# Designing a nanobody against ribosomal protein L27

A phenylalanine ends the chain of the target, 60S ribosomal protein L27, and offers its aromatic ring to the binder, a 113-residue nanobody. All structures and binding effects described here are computed estimates that have not been tested by experiment.

Target sequence: MIFKPNMIVLITNGRLAGKKAAVVKELENNMLLLAGISRTPEESPDYLPAWQKRRNMKFVTFIKKINMKHVLATRYKADVGLDALSAEKSPEDINSRAALNQEANKILKSAFEAKKAKWLFTKLQF

Starting binder: DVQLQASGGGSVQAGGSLRLSCVASQNIHDEVLMGWYRQVPGSQRERVALIWRDLTQYAGSVEGRFTISRDNAKNSIYLQMNNLKPEDSAVYYCRAIGSGSYWGQGTQVTVSS

Co-folded model of the target and the binder:
């Protein structure tokens, strides 16, 4: 299977199972570099503690190197400017990943606020 | 909470077939990631099959022998297991992943030589 940049995938394994991510690029050894969504801002019921209300309003992203057997490729695309990340070397340490995630967060947050690629920013439902 | 009830396990000889069923307590939509996992004593649960909409994913060890399916009208997923082998013996669990992740009770599958 060929994974192209900007494909939206569902992660099927590990702690991130059920999360949506966009493919930044294909790596060697059947690995993918993904930029994904952990949390988008949500209003909270009044009864929740203040710390939880603040957490629920954060926009949180992640960068993850994952084997392609642990994702489902969807027909959705995230044309939101992640091409800027594909020129970067794959992060191999915690600091490089954090820096890449800061850039991904800016790009994805901008797309979220502009209401682009809406399907990427919604959770799987019940 | 979503409650999942797995059934259909049992004992069969190698080469035989079984069909597992998993019924959810509320409507499961095509947007819910559903699947089957299995566990032998002393090991972690391993993914067997997943389904989301019309997309499926299988562990390599079961591909071609097992088929996952979904019937939204019955709030159910199924696992058709053909050409069973002794190494398929395990407790099988269904899982639903949406805004949270939920597990069913296990159903034992035992395959004898």
């Amino acid at each position: 299977m060929i994974f192209k940049p900007n494909m939206i995938v569902l992660i099927t394994n590990g702690r991130l199972a059920g999360k949506k991510a966009a493919v930044v690029k294909e790596l060697e050894n059947n690995m993918l570099l993904l930029a994904g969504i952990s949390r988008t801002p949500e209003e909270s019921p009044d009864y929740l503690p203040a710390w939880q209300k603040r957490r629920n309003m954060k926009f949180v992203t992640f960068i993850k190197k994952i084997n392609m057997k642990h994702v489902l490729a969807t027909r959705y695309k995230a044309d939101v400017g992640l091409d800027a990340l594909s020129a970067e070397k794959s992060p191999e340490d915690i600091n490089s990943r954090a820096a890449l995630n800061q850039e991904a967060n800016k790009i994805l947050k901008s797309a979220f606020e502009a209401k682009k690629a809406k399907w990427l920013f919604t959770k799987l439902q019940f | 909470d979503v409650q999942l009830q797995a059934s259909g396990g049992g004992s069969v000889q190698a080469g035989g077939s079984l069909r597992l069923s998993c019924v959810a307590s509320q409507n499961i939509h095509d947007e819910v990631l559903m699947g089957w996992y299995r566990q032998v004593p002393g090991s972690q649960r391993e993914r067997v099959a997943l389904i989301w909409r019309d997309l499926t994913q299988y562990a390599g060890s079961v591909e071609g022998r097992f088929t996952i399916s979904r019937d939204n009208a019955k709030n159910s997923i199924y696992l058709q297991m053909n050409n069973l082998k002794p190494e398929d013996s395990a407790v099988y669990y269904c899982r639903a992943i949406g805004s949270g992740s939920y597990w069913g009770q296990g159903t034992q599958v035992t395959v004898s030589s």

Numbering runs sequentially along each chain, without an antibody scheme. At the start, that phenylalanine, target F126, lies against binder V2, V32, A96 and Y102. In the binder's second recognition loop, CDR2, W52 rests on target L10, T74 and W119. Each design is made from, and compared with, the best so far, called the baseline.

## Light contacts along the CDR loops

Q: Does L33Q push the binder's affinity up or down?

A: Far down, by prediction. Binder L33, in CDR1, only brushes target I11, G18, L72 and L124, yet with glutamine there the nanobody cannot be placed reliably on the target. A polar amide may suit these largely nonpolar surroundings poorly, or leucine may support the loop's shape. L33 stays.

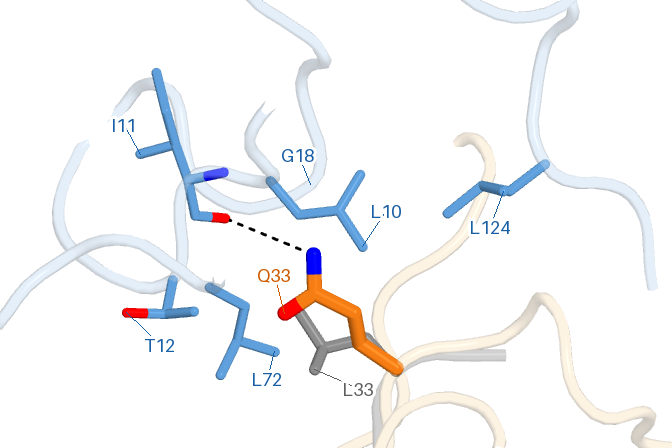
L33Q with target L10, I11, T12, G18, L72 and L124, showing the old side chain in gray, the new one in orange and target residues in blue. Only one of the repeated predictions is pictured each time, with dashes for its possible hydrogen bonds; the text follows the consensus of the predictions, so the two can differ.

Q: If G100F were adopted, would it be worth keeping for binding purposes?

A: Not especially, as predicted binding barely changes. Phenylalanine at this CDR3 position grazes target F126 just as glycine does, so the added ring gains no real packing. Binder Y102 loses its contact with F126 at no evident net cost. The baseline keeps glycine.

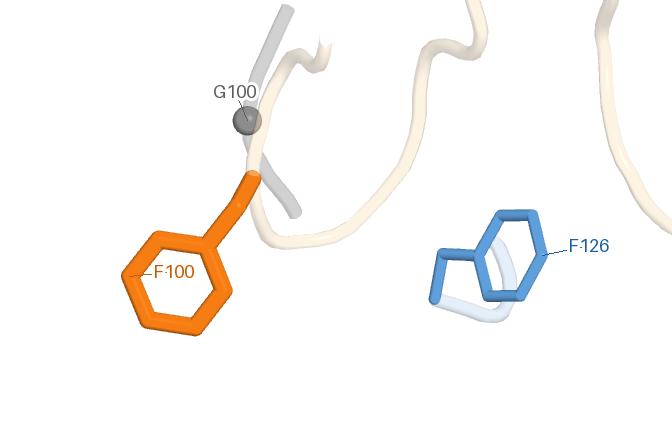
G100F with target F126.

Q: Would E31Y together with T56F help or hurt the interaction?

A: Hurt, and the predicted loss is large. Binder E31 lies at the fringe of target W119, L124 and Q125, and binder T56 skims target L72. With aromatic rings at both positions, no trustworthy complex emerges. Crowding is possible, but neither mutation can be blamed alone, and both are dropped.

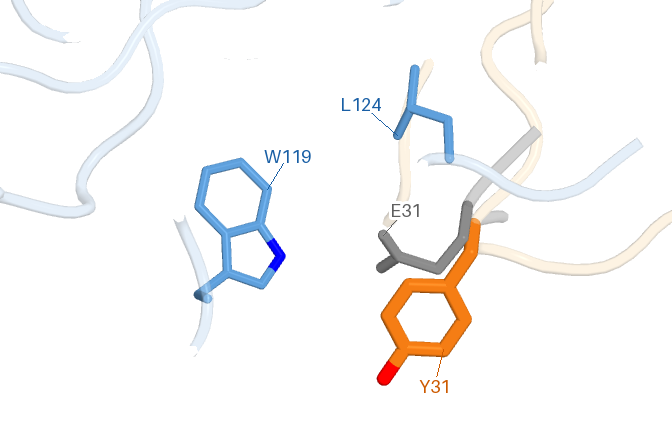
E31Y with target W119 and L124.

Q: For binding to the target, is G98Q an upgrade or a downgrade?

A: A predicted downgrade. Binder G98, in CDR3, makes only glancing contact with target L124, Q125 and F126, while glutamine presses against the latter two. Despite gains elsewhere, including a salt bridge from binder D54 to target R75, hydrogen bonds vanish between binder S99 and target L124, and between binder Q57 and target T12 and K69. The long side chain may shift how the binder sits. G98 stays.

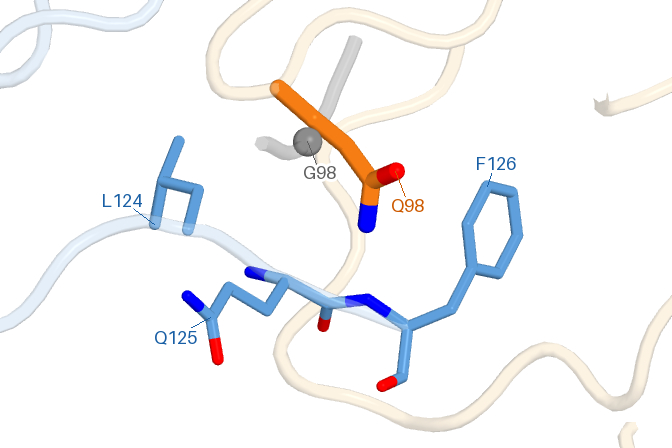
G98Q with target L124, Q125 and F126.

## The hydrophobic patch and the target's tail

Q: Is there any binding benefit from W52F?

A: Yes, a predicted benefit. Tryptophan contacts target L10, T74 and W119, whereas phenylalanine keeps L10 and W119 and trades T74 for L72 and L124. The smaller ring seems to settle better among these hydrophobic side chains.

Elsewhere, binder D54 forms a salt bridge with target R75, binder L55 meets target T74, and binder R95 hydrogen-bonds to the backbone of target T12. Binder Q57 gives up its bonds to target T12 and K69. W52F joins the baseline.

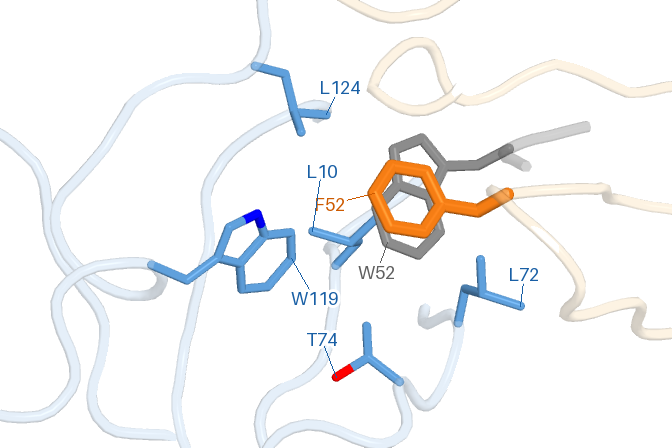
W52F with target L10, L72, T74, W119 and L124.

Q: Which way would you expect A96H to move affinity?

A: Down, in the model. Alanine and histidine at this CDR3 position both lie against target F126, so the contacts do not explain the loss. A rigid, polar imidazole may fit this spot less well than a nonpolar group. Histidine is not kept.

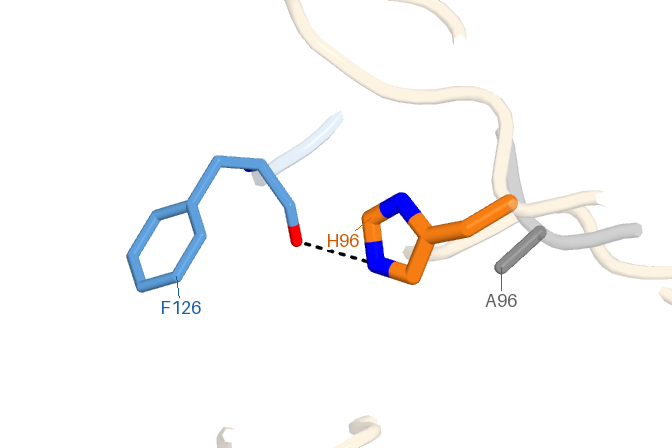
A96H with target F126.

Q: Would A96L be worth keeping for the sake of binding?

A: Yes, predicted binding improves. Like alanine, leucine contacts target F126, and its larger aliphatic surface probably covers the ring more fully. Binder L33 also gains contact with target T12, and binder S99 gains a hydrogen bond to the backbone of target L124. The baseline now carries W52F and A96L.

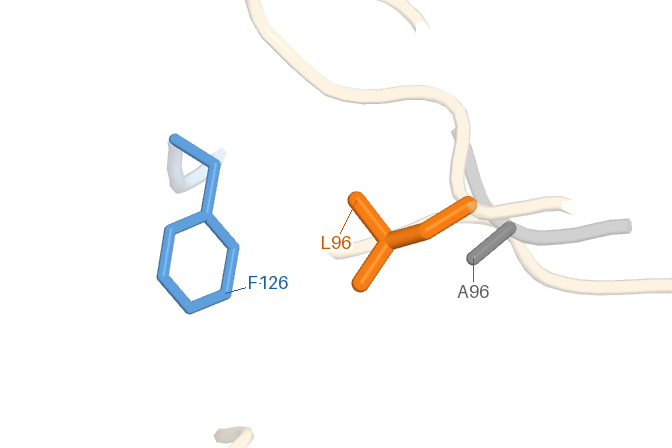
A96L with target F126.

Q: Does Y102E help or hurt the interaction with the target?

A: It is predicted to hurt badly. Binder Y102, in CDR3, rests against target F126, but glutamate finds no lasting partner. Binder V2, Q26 and V32 also lose F126, although binder S99 picks it up. Tyrosine may therefore help organize the whole cluster around that ring, and it stays.

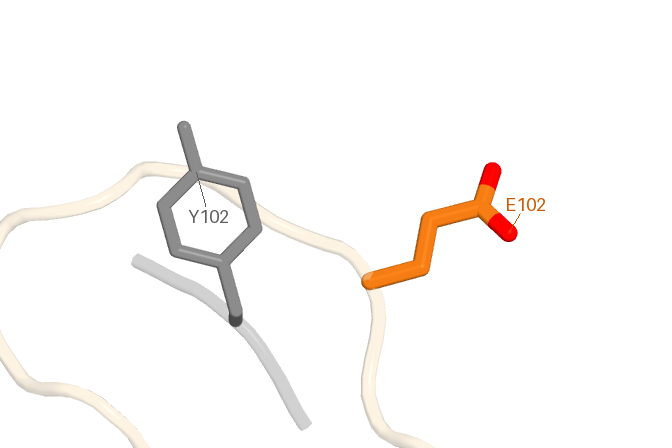
Y102E, with the old binder laid onto the new pose and no target residue near enough to draw.

Q: Is the design with L96I and G98V an upgrade or a downgrade?

A: Neither, as it models as a sideways move. Isoleucine retains leucine's contact with target F126, and valine packs against target L124, Q125 and F126, which glycine only skims. CDR1 contacts are reshuffled: binder H29 gains a hydrogen bond to the backbone of target Q125, while binder E31 loses its own. Gains and losses may cancel, and neither mutation is carried forward.

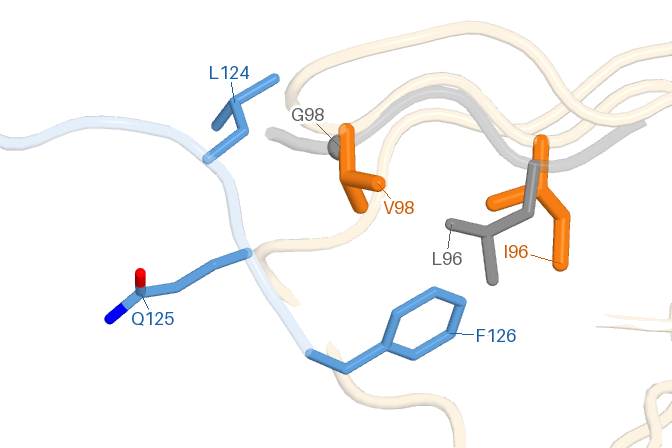
G98V and L96I with target L124, Q125 and F126.

Q: Does F52I bring any binding benefit?

A: None. It is a large predicted liability. Binder F52 spans target L10, L72, W119 and L124, but isoleucine reaches only L10. Binder L33 gains target L10 and L124, yet it and binder L50 lose target T12. Hydrophobicity alone appears insufficient, and the patch seems to need the broad face of a ring. F52 stays.

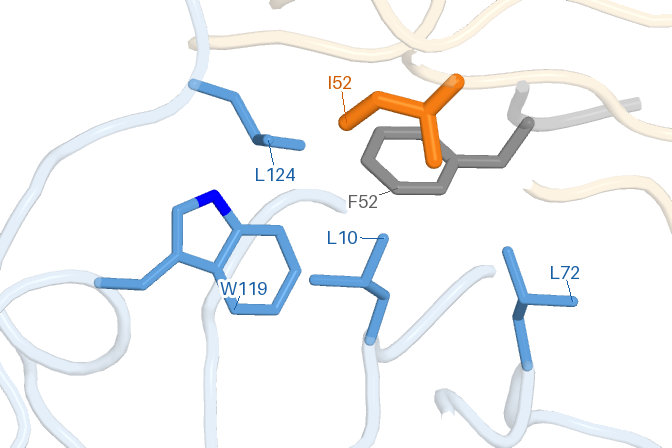
F52I with target L10, L72, W119 and L124.

Q: In your view, does G98R raise or lower affinity?

A: It lowers computed affinity sharply. Glycine sits lightly by target G18 and the tail from L124 to F126. Arginine packs against F126, but target Q125 loses its backbone hydrogen bond with binder E31 and its contact with binder V32. As with glutamine, a long polar side chain seems to disturb the fit along the tail, where compact valine is tolerated alongside L96I. The baseline is unchanged.

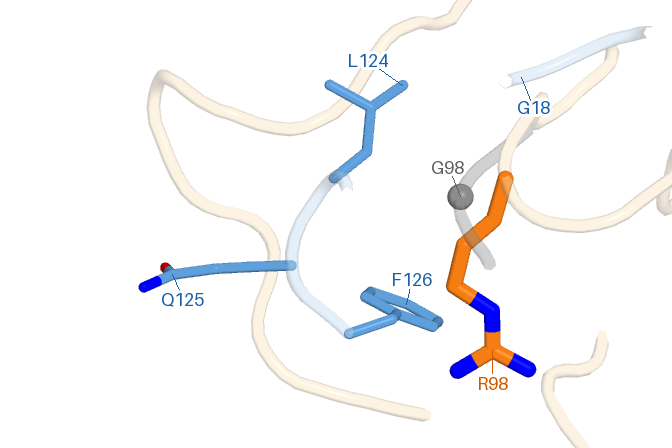
G98R with target G18, L124, Q125 and F126.

Q: If Y102G were adopted, would it earn its place?

A: No, predicted binding declines steeply. Removing the side chain ends this position's contact with target F126, and binder Q26 and V32 lose theirs too. Binder S99 again gains F126 without rescuing the design. Since glycine and glutamate both fare so poorly, the missing tyrosine is a likelier cause than added charge. Y102 stays.

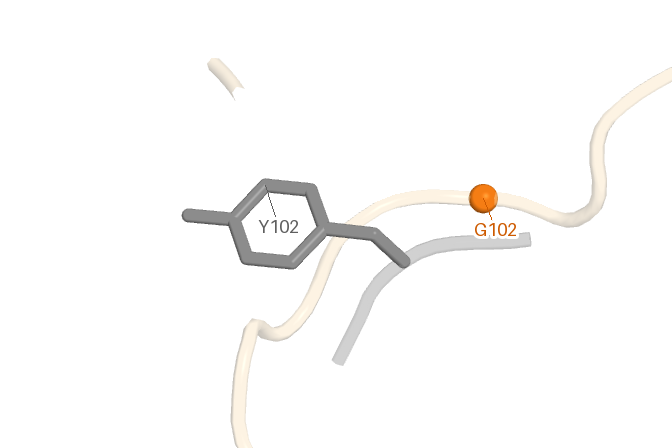
Y102G, with the old binder superposed on the new pose and no target residue close enough to show.

Q: Would T56V with S99V help or hurt binding?

A: Neither, really, by prediction. Binder position 56 loses its faint contact with target L72. At binder position 99, serine's hydrogen bond to the backbone of target L124 gives way to packing on target K123 and F126 and backbone bonds with Q125 and F126. These gains may be offset as binder V32 and Y102 lose F126. Neither mutation is kept.

As with G100F, Y102 can lose that contact without a net penalty, which suggests that its value is partly structural.

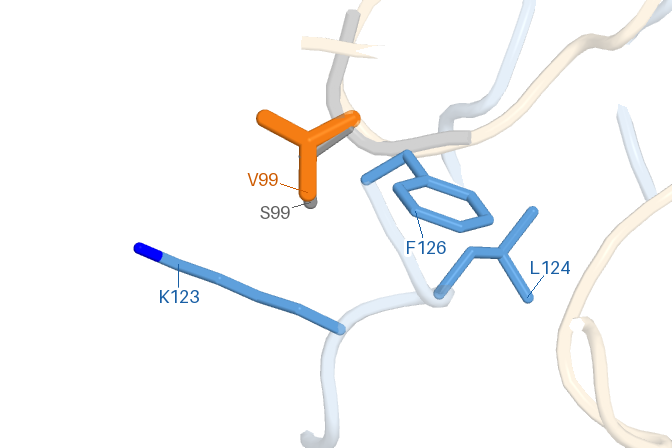
S99V with target K123, L124 and F126.

## The CDR2 side of the interface

Q: Is L50Y an upgrade or a downgrade for binding?

A: A major downgrade in the model. Both leucine and tyrosine lie against target T12, and binder I97 gains contact there too, so the contacts leave the loss unexplained. The larger ring or its hydroxyl may be hard to accommodate. L50 stays.

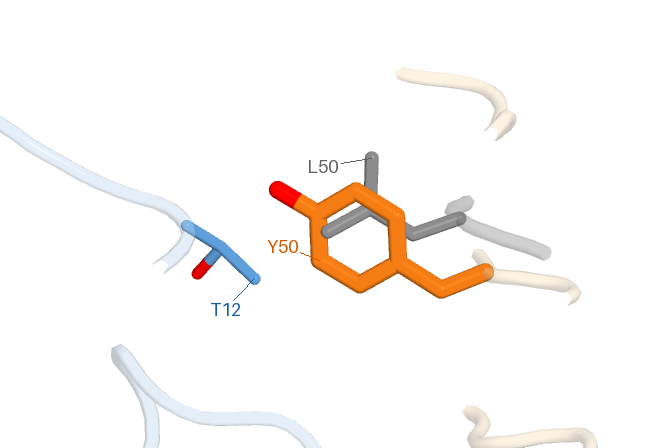
L50Y with target T12.

Q: Is there any binding benefit from R53M with L55R?

A: Yes, a benefit is predicted. Binder R53 packs against and hydrogen-bonds to target Y76, whereas methionine lies along target R75. Binder R55 keeps leucine's contact with target L72, plausibly through its aliphatic stem. Binder E31 now packs and hydrogen-bonds with Y76, and binder F52 adds target T74, while CDR1 gives up contacts with target Q125.

In the starting design, binder R53 sits close to the like charge of target R75, so removing it may ease repulsion. The mutations arrive together, however, and neither can take the credit alone. Both join the baseline.

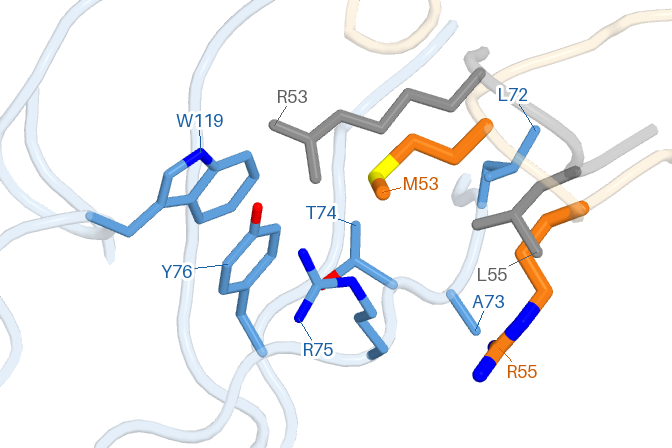
L55R and R53M with target L72, A73, T74, R75, Y76 and W119.

Q: Do M53Y and R55Y together push affinity up or down?

A: Down, by a wide predicted margin. Binder Y53 keeps methionine's contact with target R75 and adds a hydrogen bond to it. Binder Y55 keeps target L72 and also reaches target M1 and T74. Binder E31 stops packing against target Y76, but that hardly explains so large a fall. Extra contacts need not mean a better design, and the baseline retains M53 and R55.

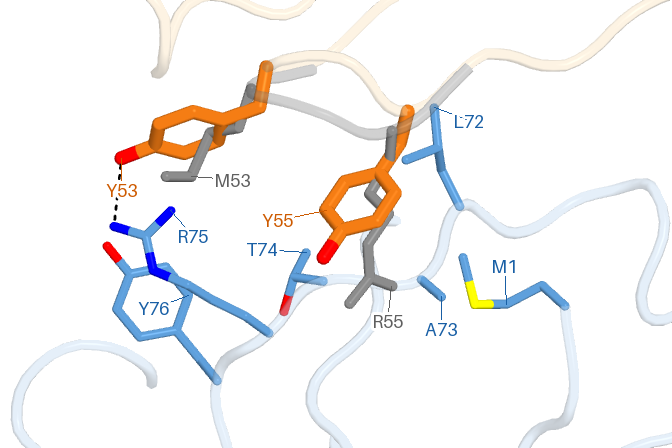
R55Y and M53Y with target M1, L72, A73, T74, R75 and Y76.

## The whole interface

The best design carries W52F, R53M, L55R and A96L. Its predicted binding is far better than that of the starting nanobody, and its interface is modelled with confidence.

Final binder: DVQLQASGGGSVQAGGSLRLSCVASQNIHDEVLMGWYRQVPGSQRERVALIFMDRTQYAGSVEGRFTISRDNAKNSIYLQMNNLKPEDSAVYYCRLIGSGSYWGQGTQVTVSS

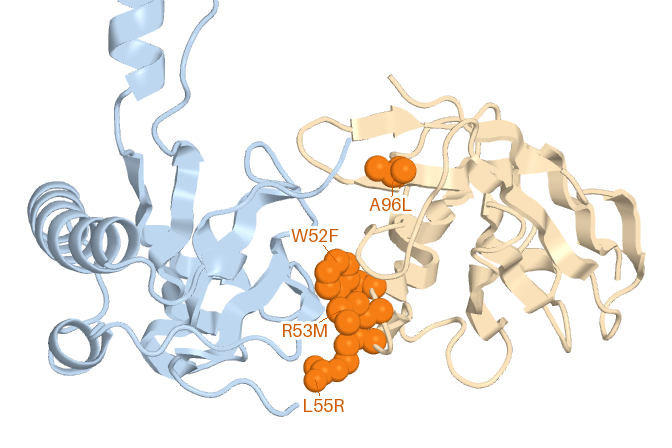
The final complex, with the target in pale blue, the binder in pale orange and side chains that differ from the start as orange spheres.

The predictions favor a binder that holds two hydrophobic features. Target F126 is surrounded by binder V2, Q26, V32, L96 and Y102, with a sizeable aliphatic side chain preferred at 96 and tyrosine at 102. Hydrogen bonds from binder S99 and G100 run along the backbone of the same tail. The patch around target L10, L72 and W119 favors an aromatic ring at binder 52, with phenylalanine the best of those tried. Beside it, the binder pair M53 and R55 suits target R75 and L72, while binder E31 hydrogen-bonds to target Y76 and W119.

The predictions also favor keeping leucine at binder 33 and 50 and a small residue at 98. They argue against long polar side chains at 98, glutamine at 33, histidine at 96, tyrosine at 50, and removal of the ring at 52 or 102. The aromatic pairs tried at 31 and 56 and at 53 and 55 are also best avoided.